# Binding the β-strands of an AMIN-like domain with a nanobody

A site made mostly of β-strands poses a mixed chemical problem. Backbone groups need hydrogen-bond partners when water is displaced, while hydrophobic and charged side chains sit close together and call for different neighbours. Here the site belonged to an AMIN-like domain-containing protein from Rhodococcus, and the binder was a 124-residue nanobody. Every structure and outcome came from computational prediction, with nothing measured in an assay.

Target sequence: MPPTDAPADRALAPGEVPAGVVYPVLDAVTIGPGTDSEADTVTLTFGGDGSIGWSARFVDIAYREGTDVPAPVSGKCLLQIDLSGVDTGDIWTGGSPVHLFPPGASAIVEVFSYPSDNHLAQTFIGTRTSTPVITIDAADPTDTLTVTVDAALR

Starting nanobody: QVQLVESVGGLVQPGDSLRLSCAASGPTFRTLIMAWFRQVPGKEREFVSHIQPSGRAKYADSVEGRFTISRDSAKRTVYLQMNTLAPEDTAAYYCAASTELHSRQDDPEVYESWGQGTLVTVSS

Predicted complex (target, then binder):
């Protein structure tokens, strides 16, 4: 199961530099309309080369990896997107998340997207209703990950 | 944990159709990712198909166009409609479920719950 939950193999010796690996980069996270009137999207856009691992699940509490500090994301349901093998781009500064609100009425309440740590990046999506239907589409090769949040009961 | 029970399989002729069902009990069906795998004795489990809660489905190349996965939330059941069956489709078919969608959703290790399996035999 990637990503691993194991700690790093070992601490670096003084003056030792980790082996250089260039990872694909999460360049942007955006909220936009979906194809149906009750659906909206979160789109994660990647640059660079390489394979990106990802997973998505609902959580009761949006805990950030490596801490017991919950992300302050609001919503009737919370969706956690974990990315592995990726770094975050220039808009992630100073350890601060990218924090998004939809421009108008939406199935999405808000999005928190945290900068990468050890090539793991987390995005949390709060939903307006308690029974959202989620669709996830990934391009092949993955240059986008599109999360559609449908608020309508079906 | 979700409990999964597959329908009885069967013995069919080449070119026939067969529909498998898998009933889920336990936690909420509505958010589960459901899948079918198959296994020939002595070989590893092979991905057949998965379906997201939304109905978005994916298929292994070997079955695309012939098999259709679907779900019925009211009945808490996932189906595999198998058309144009060939002897190569002979296997034990397993239903699987996960609470988490993965980029590697064809990997059996990402599934948390499994049915007991049901045998489908296509005569040669």
């Amino acid at each position: 199961m990637p990503p691993t939950d194991a700690p790093a193999d070992r601490a670096l010796a003084p003056g030792e530099v980790p082996a250089g690996v260039v990872y694909p980069v999460l360049d942007a996270v955006t909220i936009g309309p979906g194809t149906d009137s009750e659906a909206d999207t979160v789109t994660l856009t990647f640059g660079g080369d390489g394979s990106i691992g990802w997973s998505a699940r609902f959580v009761d509490i949006a805990y950030r990896e490596g801490t017991d500090v919950p992300a302050p994301v609001s919503g009737k349901c919370l969706l956690q997107i974990d990315l592995s093998g990726v770094d975050t781009g220039d808009i992630w500064t100073g350890g601060s998340p990218v924090h998004l609100f939809p421009p108008g009425a939406s199935a999405i309440v808000e999005v928190f997207s945290y900068p990468s740590d050890n090539h793991l990046a987390q995005t949390f999506i709060g939903t307006r209703t308690s029974t959202p239907v989620i669709t996830i589409d990934a391009a092949d090769p993955t240059d986008t990950l599109t999360v559609t949040v449908d608020a309508a009961l079906r | 944990q979700v409990q999964l029970v597959e329908s009885v399989g069967g013995l069919v002729q080449p070119g026939d159709s067969l529909r498998l069902s898998c009933a889920a009990s336990g936690p909420t069906f509505r958010t589960l990712i459901m899948a079918w795998f198959r296994q020939v004795p002595g070989k590893e489990r092979e991905f057949v198909s998965h379906i997201q809660p939304s109905g978005r489905a994916k298929y292994a190349d070997s079955v695309e166009g012939r098999f259709t996965i679907s779900r019925d939330s009211a009945k808490r059941t996932v189906y595999l409609q198998m058309n144009t069956l060939a002897p190569e489709d002979t296997a034990a078919y397993y239903c699987a479920a996960s609470t988490e969608l993965h980029s590697r959703q064809d990997d059996p290790e990402v599934y948390e719950s499994w049915g007991q399996g049901t045998l489908v035999t296509v005569s040669s």

Numbering is sequential along each chain and follows no antibody scheme. Residues belong to the binder unless identified as the target's.

In the starting design, CDR1 touched target T131, P132 and F58, CDR2 met the strand carrying target T135 to D137, and CDR3 ran along target G53 to R57. Each mutant added one substitution to the running best and was compared with it.

## The CDR2 and CDR3 contacts

The first mutant carried R56S in CDR2, replacing an arginine that lay against target T135 and formed a salt bridge with target D137. Predicted recognition of the target was far poorer. No reliable binding arrangement emerged, plausibly because serine has neither the reach nor the charge to pair with the aspartate.

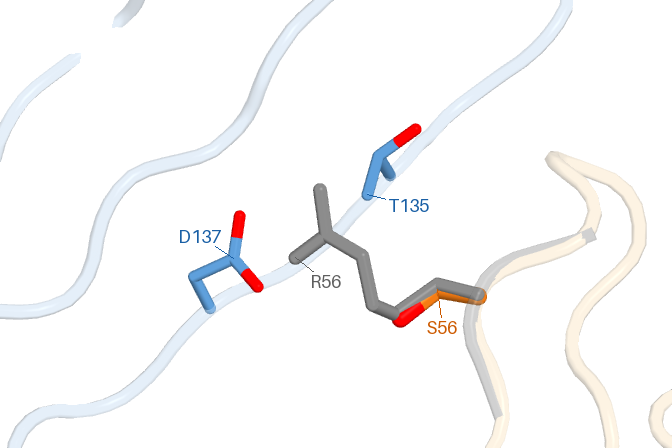
R56S near target T135 and D137, with the mutant laid onto the earlier pose, the old side chain gray, the new one orange and target residues blue. These views use one predicted model apiece and draw its polar contacts as dashes; the text counts only contacts that most of the models share.

In CDR3, S103R replaced a serine that nestled against target G53 and W54 and hydrogen-bonded to the latter's main chain through both its backbone and its hydroxyl. According to the prediction, this made the binder much worse at holding the target. The nanobody sat differently, with R103 touching target F58 and forming a salt bridge to target D60. Arginine probably did not fit the original niche, and the new ion pair did not compensate.

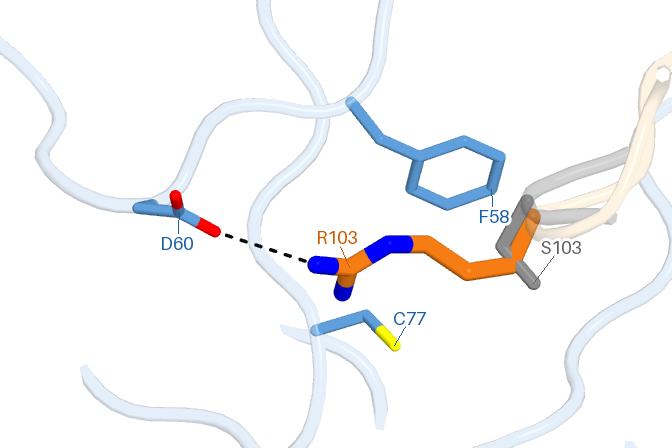
S103R with target F58, D60 and C77, the old binder laid onto the new pose.

S54G removed a CDR2 side chain that touched and hydrogen-bonded to target T135. The computed call was that binding went up, and this mutant became the running best. G54 made a backbone-to-backbone hydrogen bond with target I134, while R30 gained contact with target V133 and R56 settled against target D137. Being small and flexible, glycine likely let the loop approach the strand more closely.

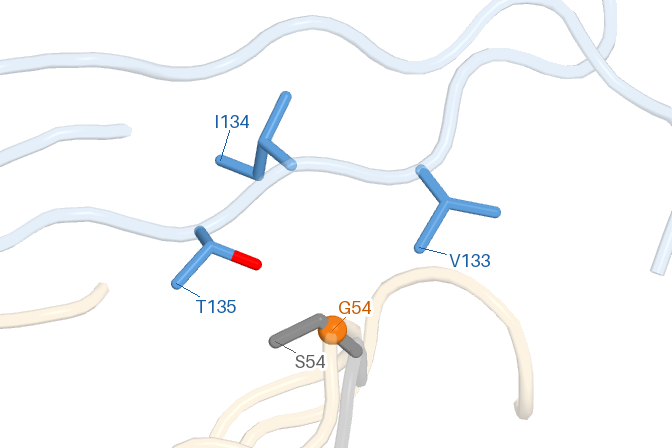
S54G beside target V133, I134 and T135.

G54W put tryptophan in place of that glycine, the backbone partner of target I134. It greatly weakened the modelled interaction. The nanobody could no longer be placed with confidence, suggesting that the indole ring had no room beside the strand.

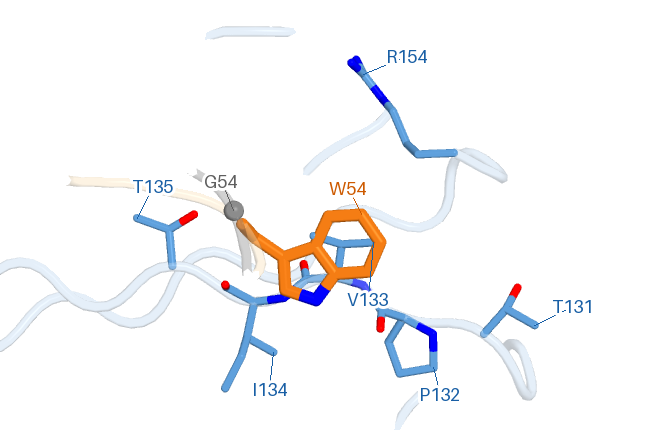
G54W laid onto the earlier pose, with target T131 to T135 and R154.

T99V exchanged a hydroxyl for a methyl group on a CDR3 residue that only grazed target A56 and R57. It left the nanobody a roughly equal binder in the prediction and was not kept. Valine remained just as peripheral, which probably explained the indifference.

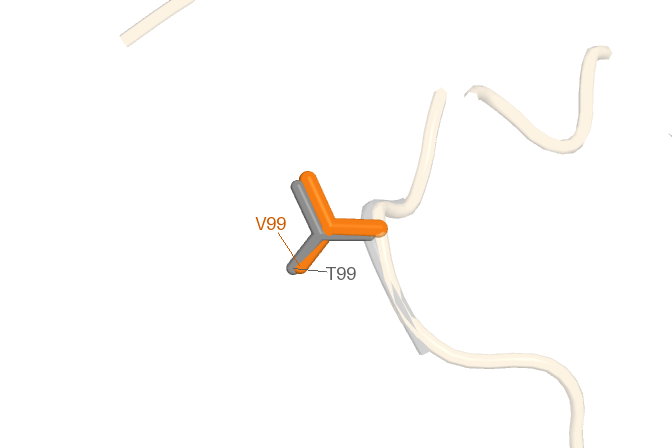
T99V, with no target residue close enough to be drawn.

S103T added a methyl group to the serine lying against target G53 and W54. In this mutant, computed recognition was much poorer. No dependable pose was found, even though threonine retains a hydroxyl. Branching at the β-carbon may have crowded the closely paired backbones.

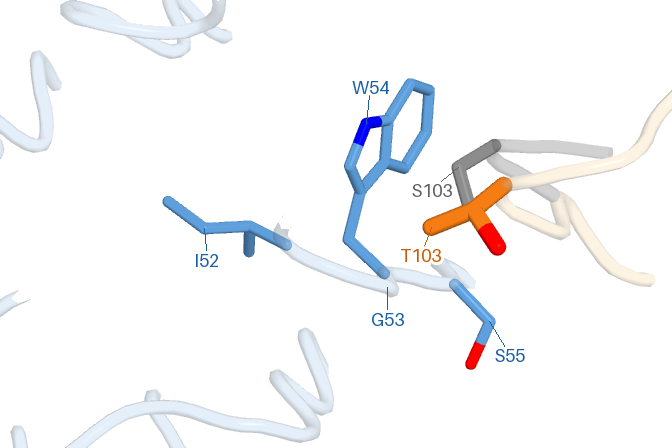
S103T laid onto the earlier pose, with target I52, G53, W54 and S55.

## Between and along the two target strands

L101F changed a CDR3 leucine that touched both strands, at target W54 and I136, and shared a backbone hydrogen bond with target A56. According to the prediction, the binder became better at holding the target, and L101F joined S54G in the running best. Phenylalanine kept those interactions and added packing against target A56 and I134. Its broader ring apparently covered the hydrophobic patch more fully, outweighing the contacts lost between R30 and target V133 and between E100 and target S55.

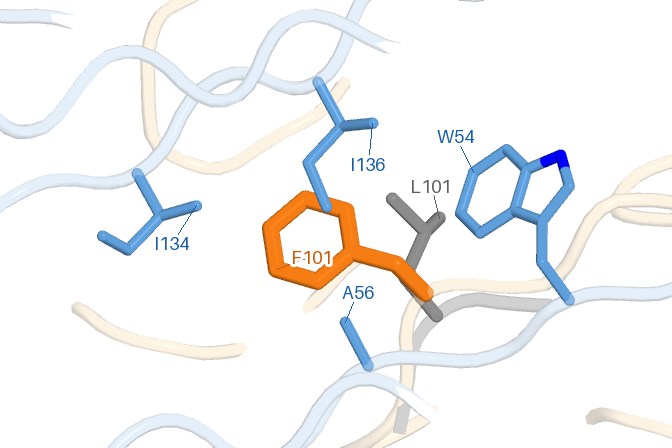
L101F among target W54, A56, I134 and I136.

On this background, G54Y placed tyrosine where glycine bonded to the main chain of target I134. Predicted binding was sharply down. Tyrosine leaned on target V133, but the backbone bond disappeared, as did the contact between T31 in CDR1 and target F58. The ring seemed to prop the binder away from the surface.

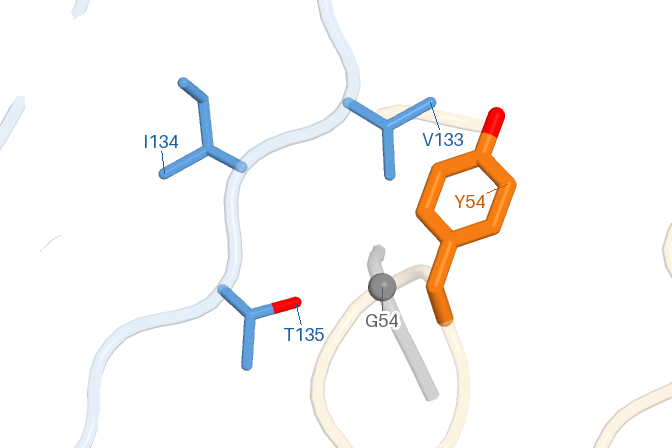
G54Y beside target V133, I134 and T135.

E100Q neutralized a CDR3 glutamate that lay against target R57 and formed a salt bridge with it. The substitution severely weakened the computed interaction. Glutamine still touched the arginine, but the salt bridge was gone, and R56 lost its packing on target T135. Because glutamine and glutamate are nearly the same shape, the charge was probably what mattered.

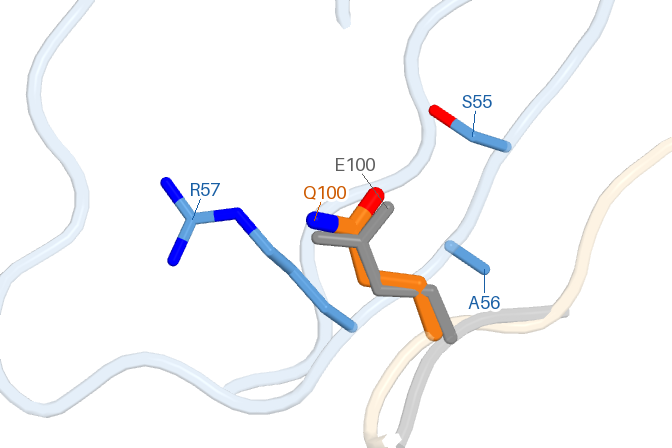
E100Q with target S55, A56 and R57.

S103N introduced an amide at the serine that contacted target G53 and W54. It left the nanobody about as good a predicted binder and was not carried forward. Asparagine reproduced the packing and hydrogen bonding of serine, while E100 regained packing and a hydrogen bond with target S55. Taken with the arginine and threonine mutants, this suggested a need for a compact polar residue without a β-branch.

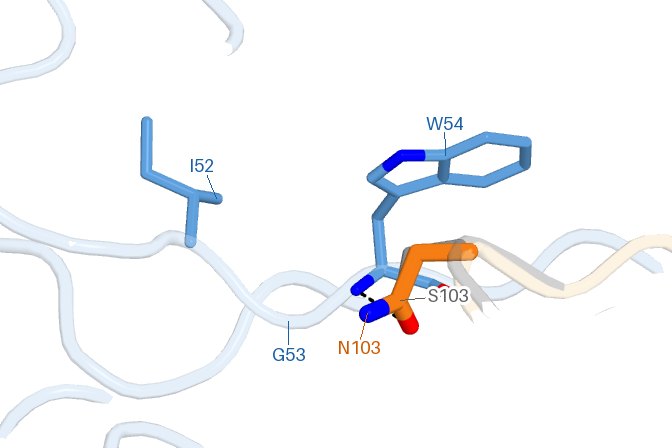
S103N with target I52, G53 and W54.

G54M installed a flexible, unbranched side chain at the glycine paired with target I134. In this mutant, modelled recognition was far poorer. Like tyrosine, methionine touched target V133 while the backbone bond and the T31 contact with target F58 were lost. Flexibility apparently could not make up for added volume.

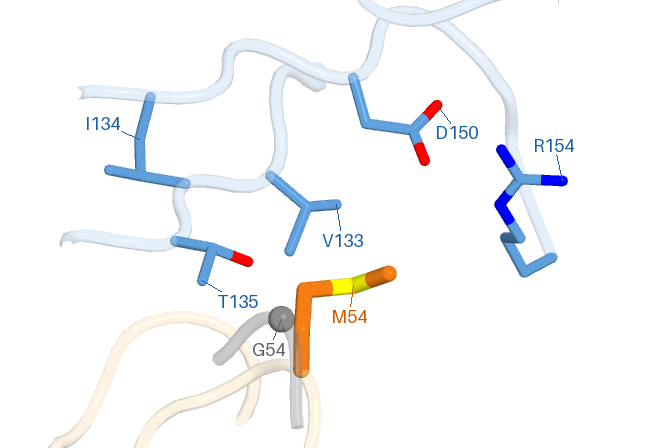
G54M with target V133, I134, T135, D150 and R154.

G54L replaced the same partner of target I134 with a shorter, branched hydrophobic residue. By the prediction, the binder became much worse at holding the target. Leucine rested on target V133, and R30 gained a hydrogen bond to the backbone of target T131, but the bond to target I134 and the T31 contact with target F58 vanished again. Crowding remained the likeliest cause.

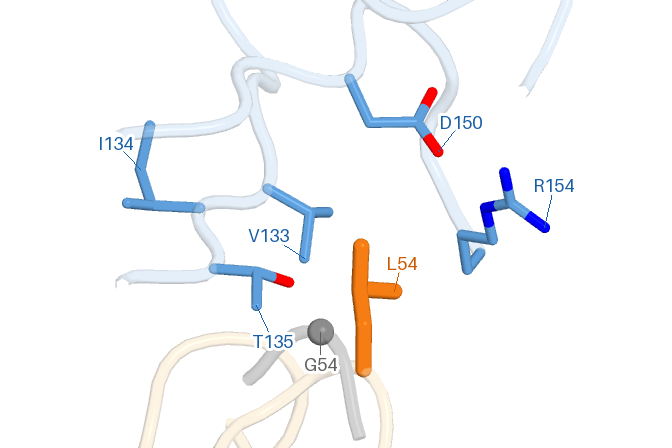
G54L with target V133, I134, T135, D150 and R154.

## The CDR1 contact and the neighbouring strands

R30D reversed the charge of a CDR1 arginine that rested on target T131, a loop residue. The call here was that predicted binding went down. Aspartate found no lasting contact, probably because it was too short to reach, although this mutant could not separate length from charge.

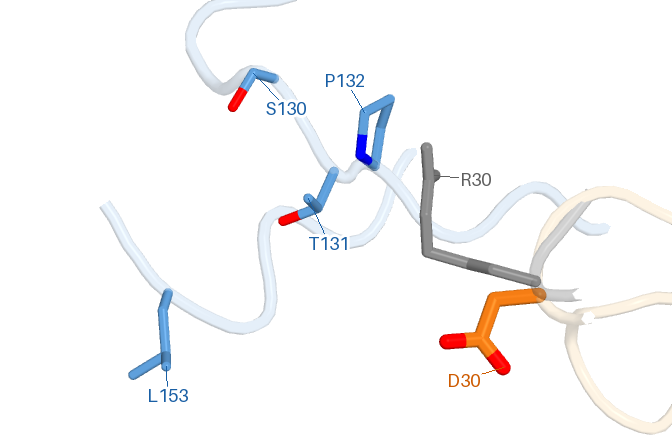
R30D with target S130, T131, P132 and L153.

F101E put a carboxylate in place of the ring covering target W54, A56, I134 and I136. It greatly weakened the predicted interaction. Glutamate kept the backbone bond to target A56 but packed only against target W54 and I136. E100 gained contacts with target S55, whereas G54 lost its bond to target I134 and R56 its packing on target D137. Taking a charge out of water onto a hydrophobic patch was probably costly.

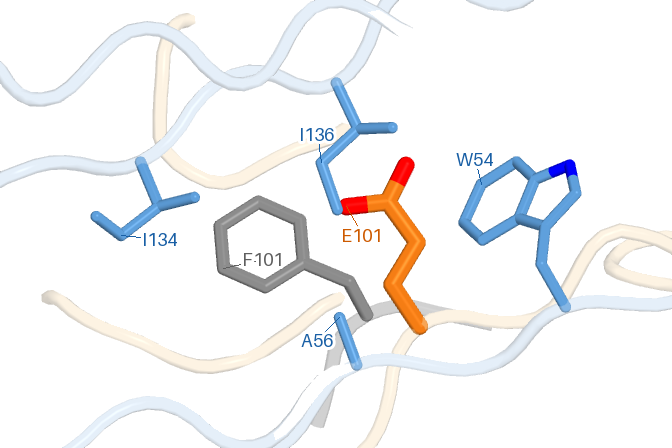
F101E among target W54, A56, I134 and I136.

G54E brought an acidic side chain to the glycine bonded to target I134. It left the nanobody a far weaker binder in the prediction. Glutamate touched target V133 and T135 without the backbone bond, and R56 no longer packed against target T135 or D137. Since uncharged replacements had also fared badly, size was a simpler explanation than charge.

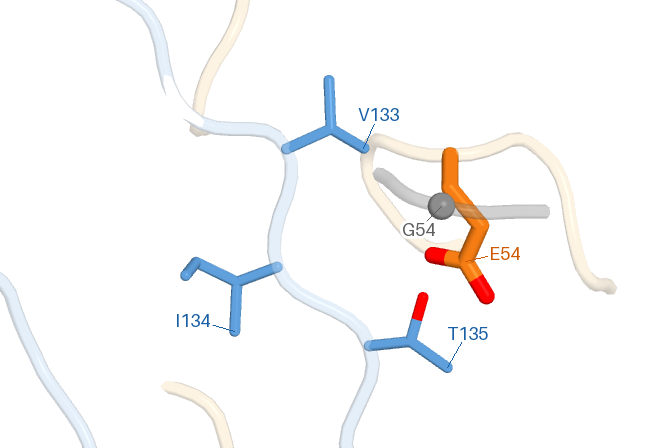
G54E beside target V133, I134 and T135.

R56Y substituted an aromatic ring for the arginine that lay along target T135 and D137 and paired with the latter's charge. Computed recognition was much poorer in this mutant. As with serine, no trustworthy pose emerged, suggesting that bulk and a hydroxyl could not stand in for the salt bridge.

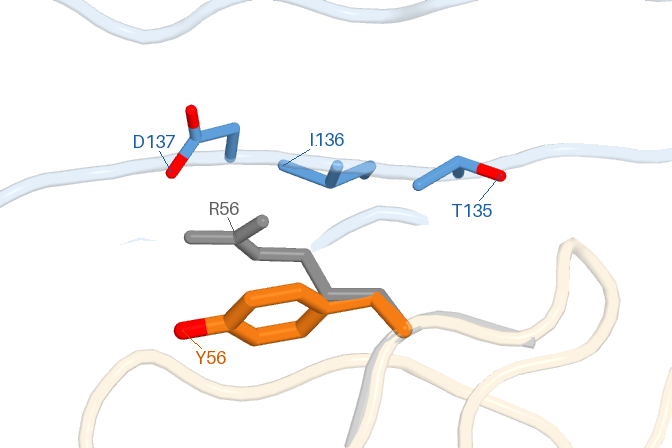
R56Y laid onto the earlier pose, with target T135, I136 and D137.

## The hydrophobic patch under CDR3

F101W enlarged the ring that sat on target W54, A56, I134 and I136. It left the modelled interaction essentially alone and was not kept. Tryptophan preserved those contacts and also reached target F58 and L79, but G54 lost its bond to target I134 and R56 its packing on target D137. Gains in CDR3 may have been offset in CDR2.

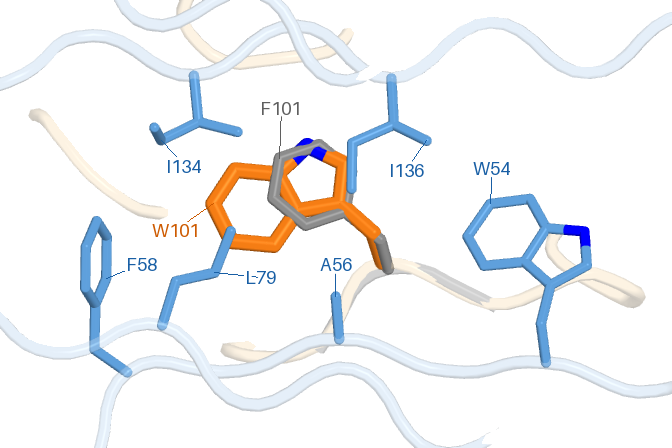
F101W among target W54, A56, F58, L79, I134 and I136.

F101Y added a hydroxyl to the phenylalanine on that same patch. Predicted binding was about flat, so phenylalanine stayed. Tyrosine retained the ring's contacts and hydrogen-bonded to the backbone of target I134, and R30 bonded to the backbone of target T131. G54 lost its own bond to target I134, so the substitution seemed mainly to trade hydrogen-bond partners.

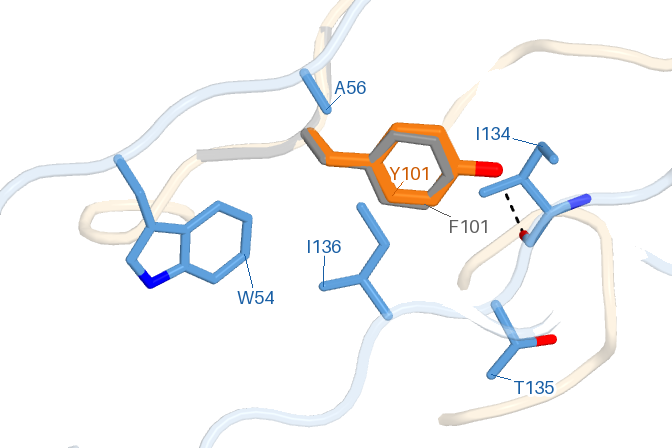
F101Y among target W54, A56, I134, T135 and I136.

## The whole interface

The best design overall combined S54G and L101F. Its interface was confidently modelled, and its predicted binding was far better than that of the starting nanobody.

Final nanobody: QVQLVESVGGLVQPGDSLRLSCAASGPTFRTLIMAWFRQVPGKEREFVSHIQPGGRAKYADSVEGRFTISRDSAKRTVYLQMNTLAPEDTAAYYCAASTEFHSRQDDPEVYESWGQGTLVTVSS

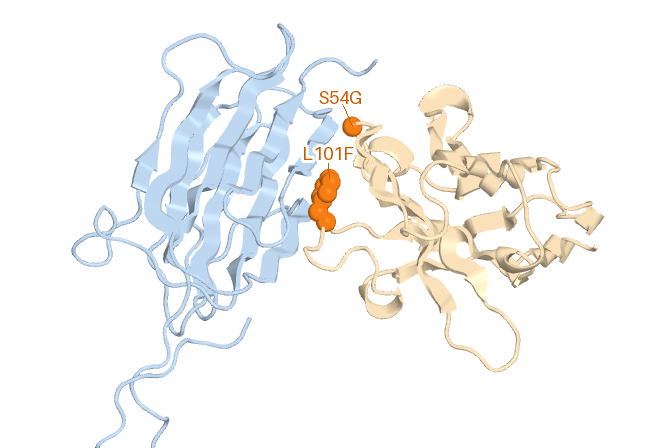
The final complex, with the target pale blue, the binder pale orange and side chains that differ from the start as orange spheres.

The predictions favored a binder that approached both target strands closely and covered the hydrophobic patch between them. Binder position 101 did best with an aromatic ring: phenylalanine, tyrosine and tryptophan were comparable, leucine was poorer and glutamate far poorer. Position 54 favored glycine, next to the backbone of target I134, and position 103 favored serine or asparagine, against the backbone of target W54.

Around this core, the predictions favored complementary charges, with R56 facing target D137 and E100 facing target R57. Arginine was preferred to aspartate at position 30, while position 99 accepted threonine or valine. The substitutions to avoid were those that added bulk at 54, put threonine or arginine at 103, placed a carboxylate on the hydrophobic patch, or removed either salt bridge.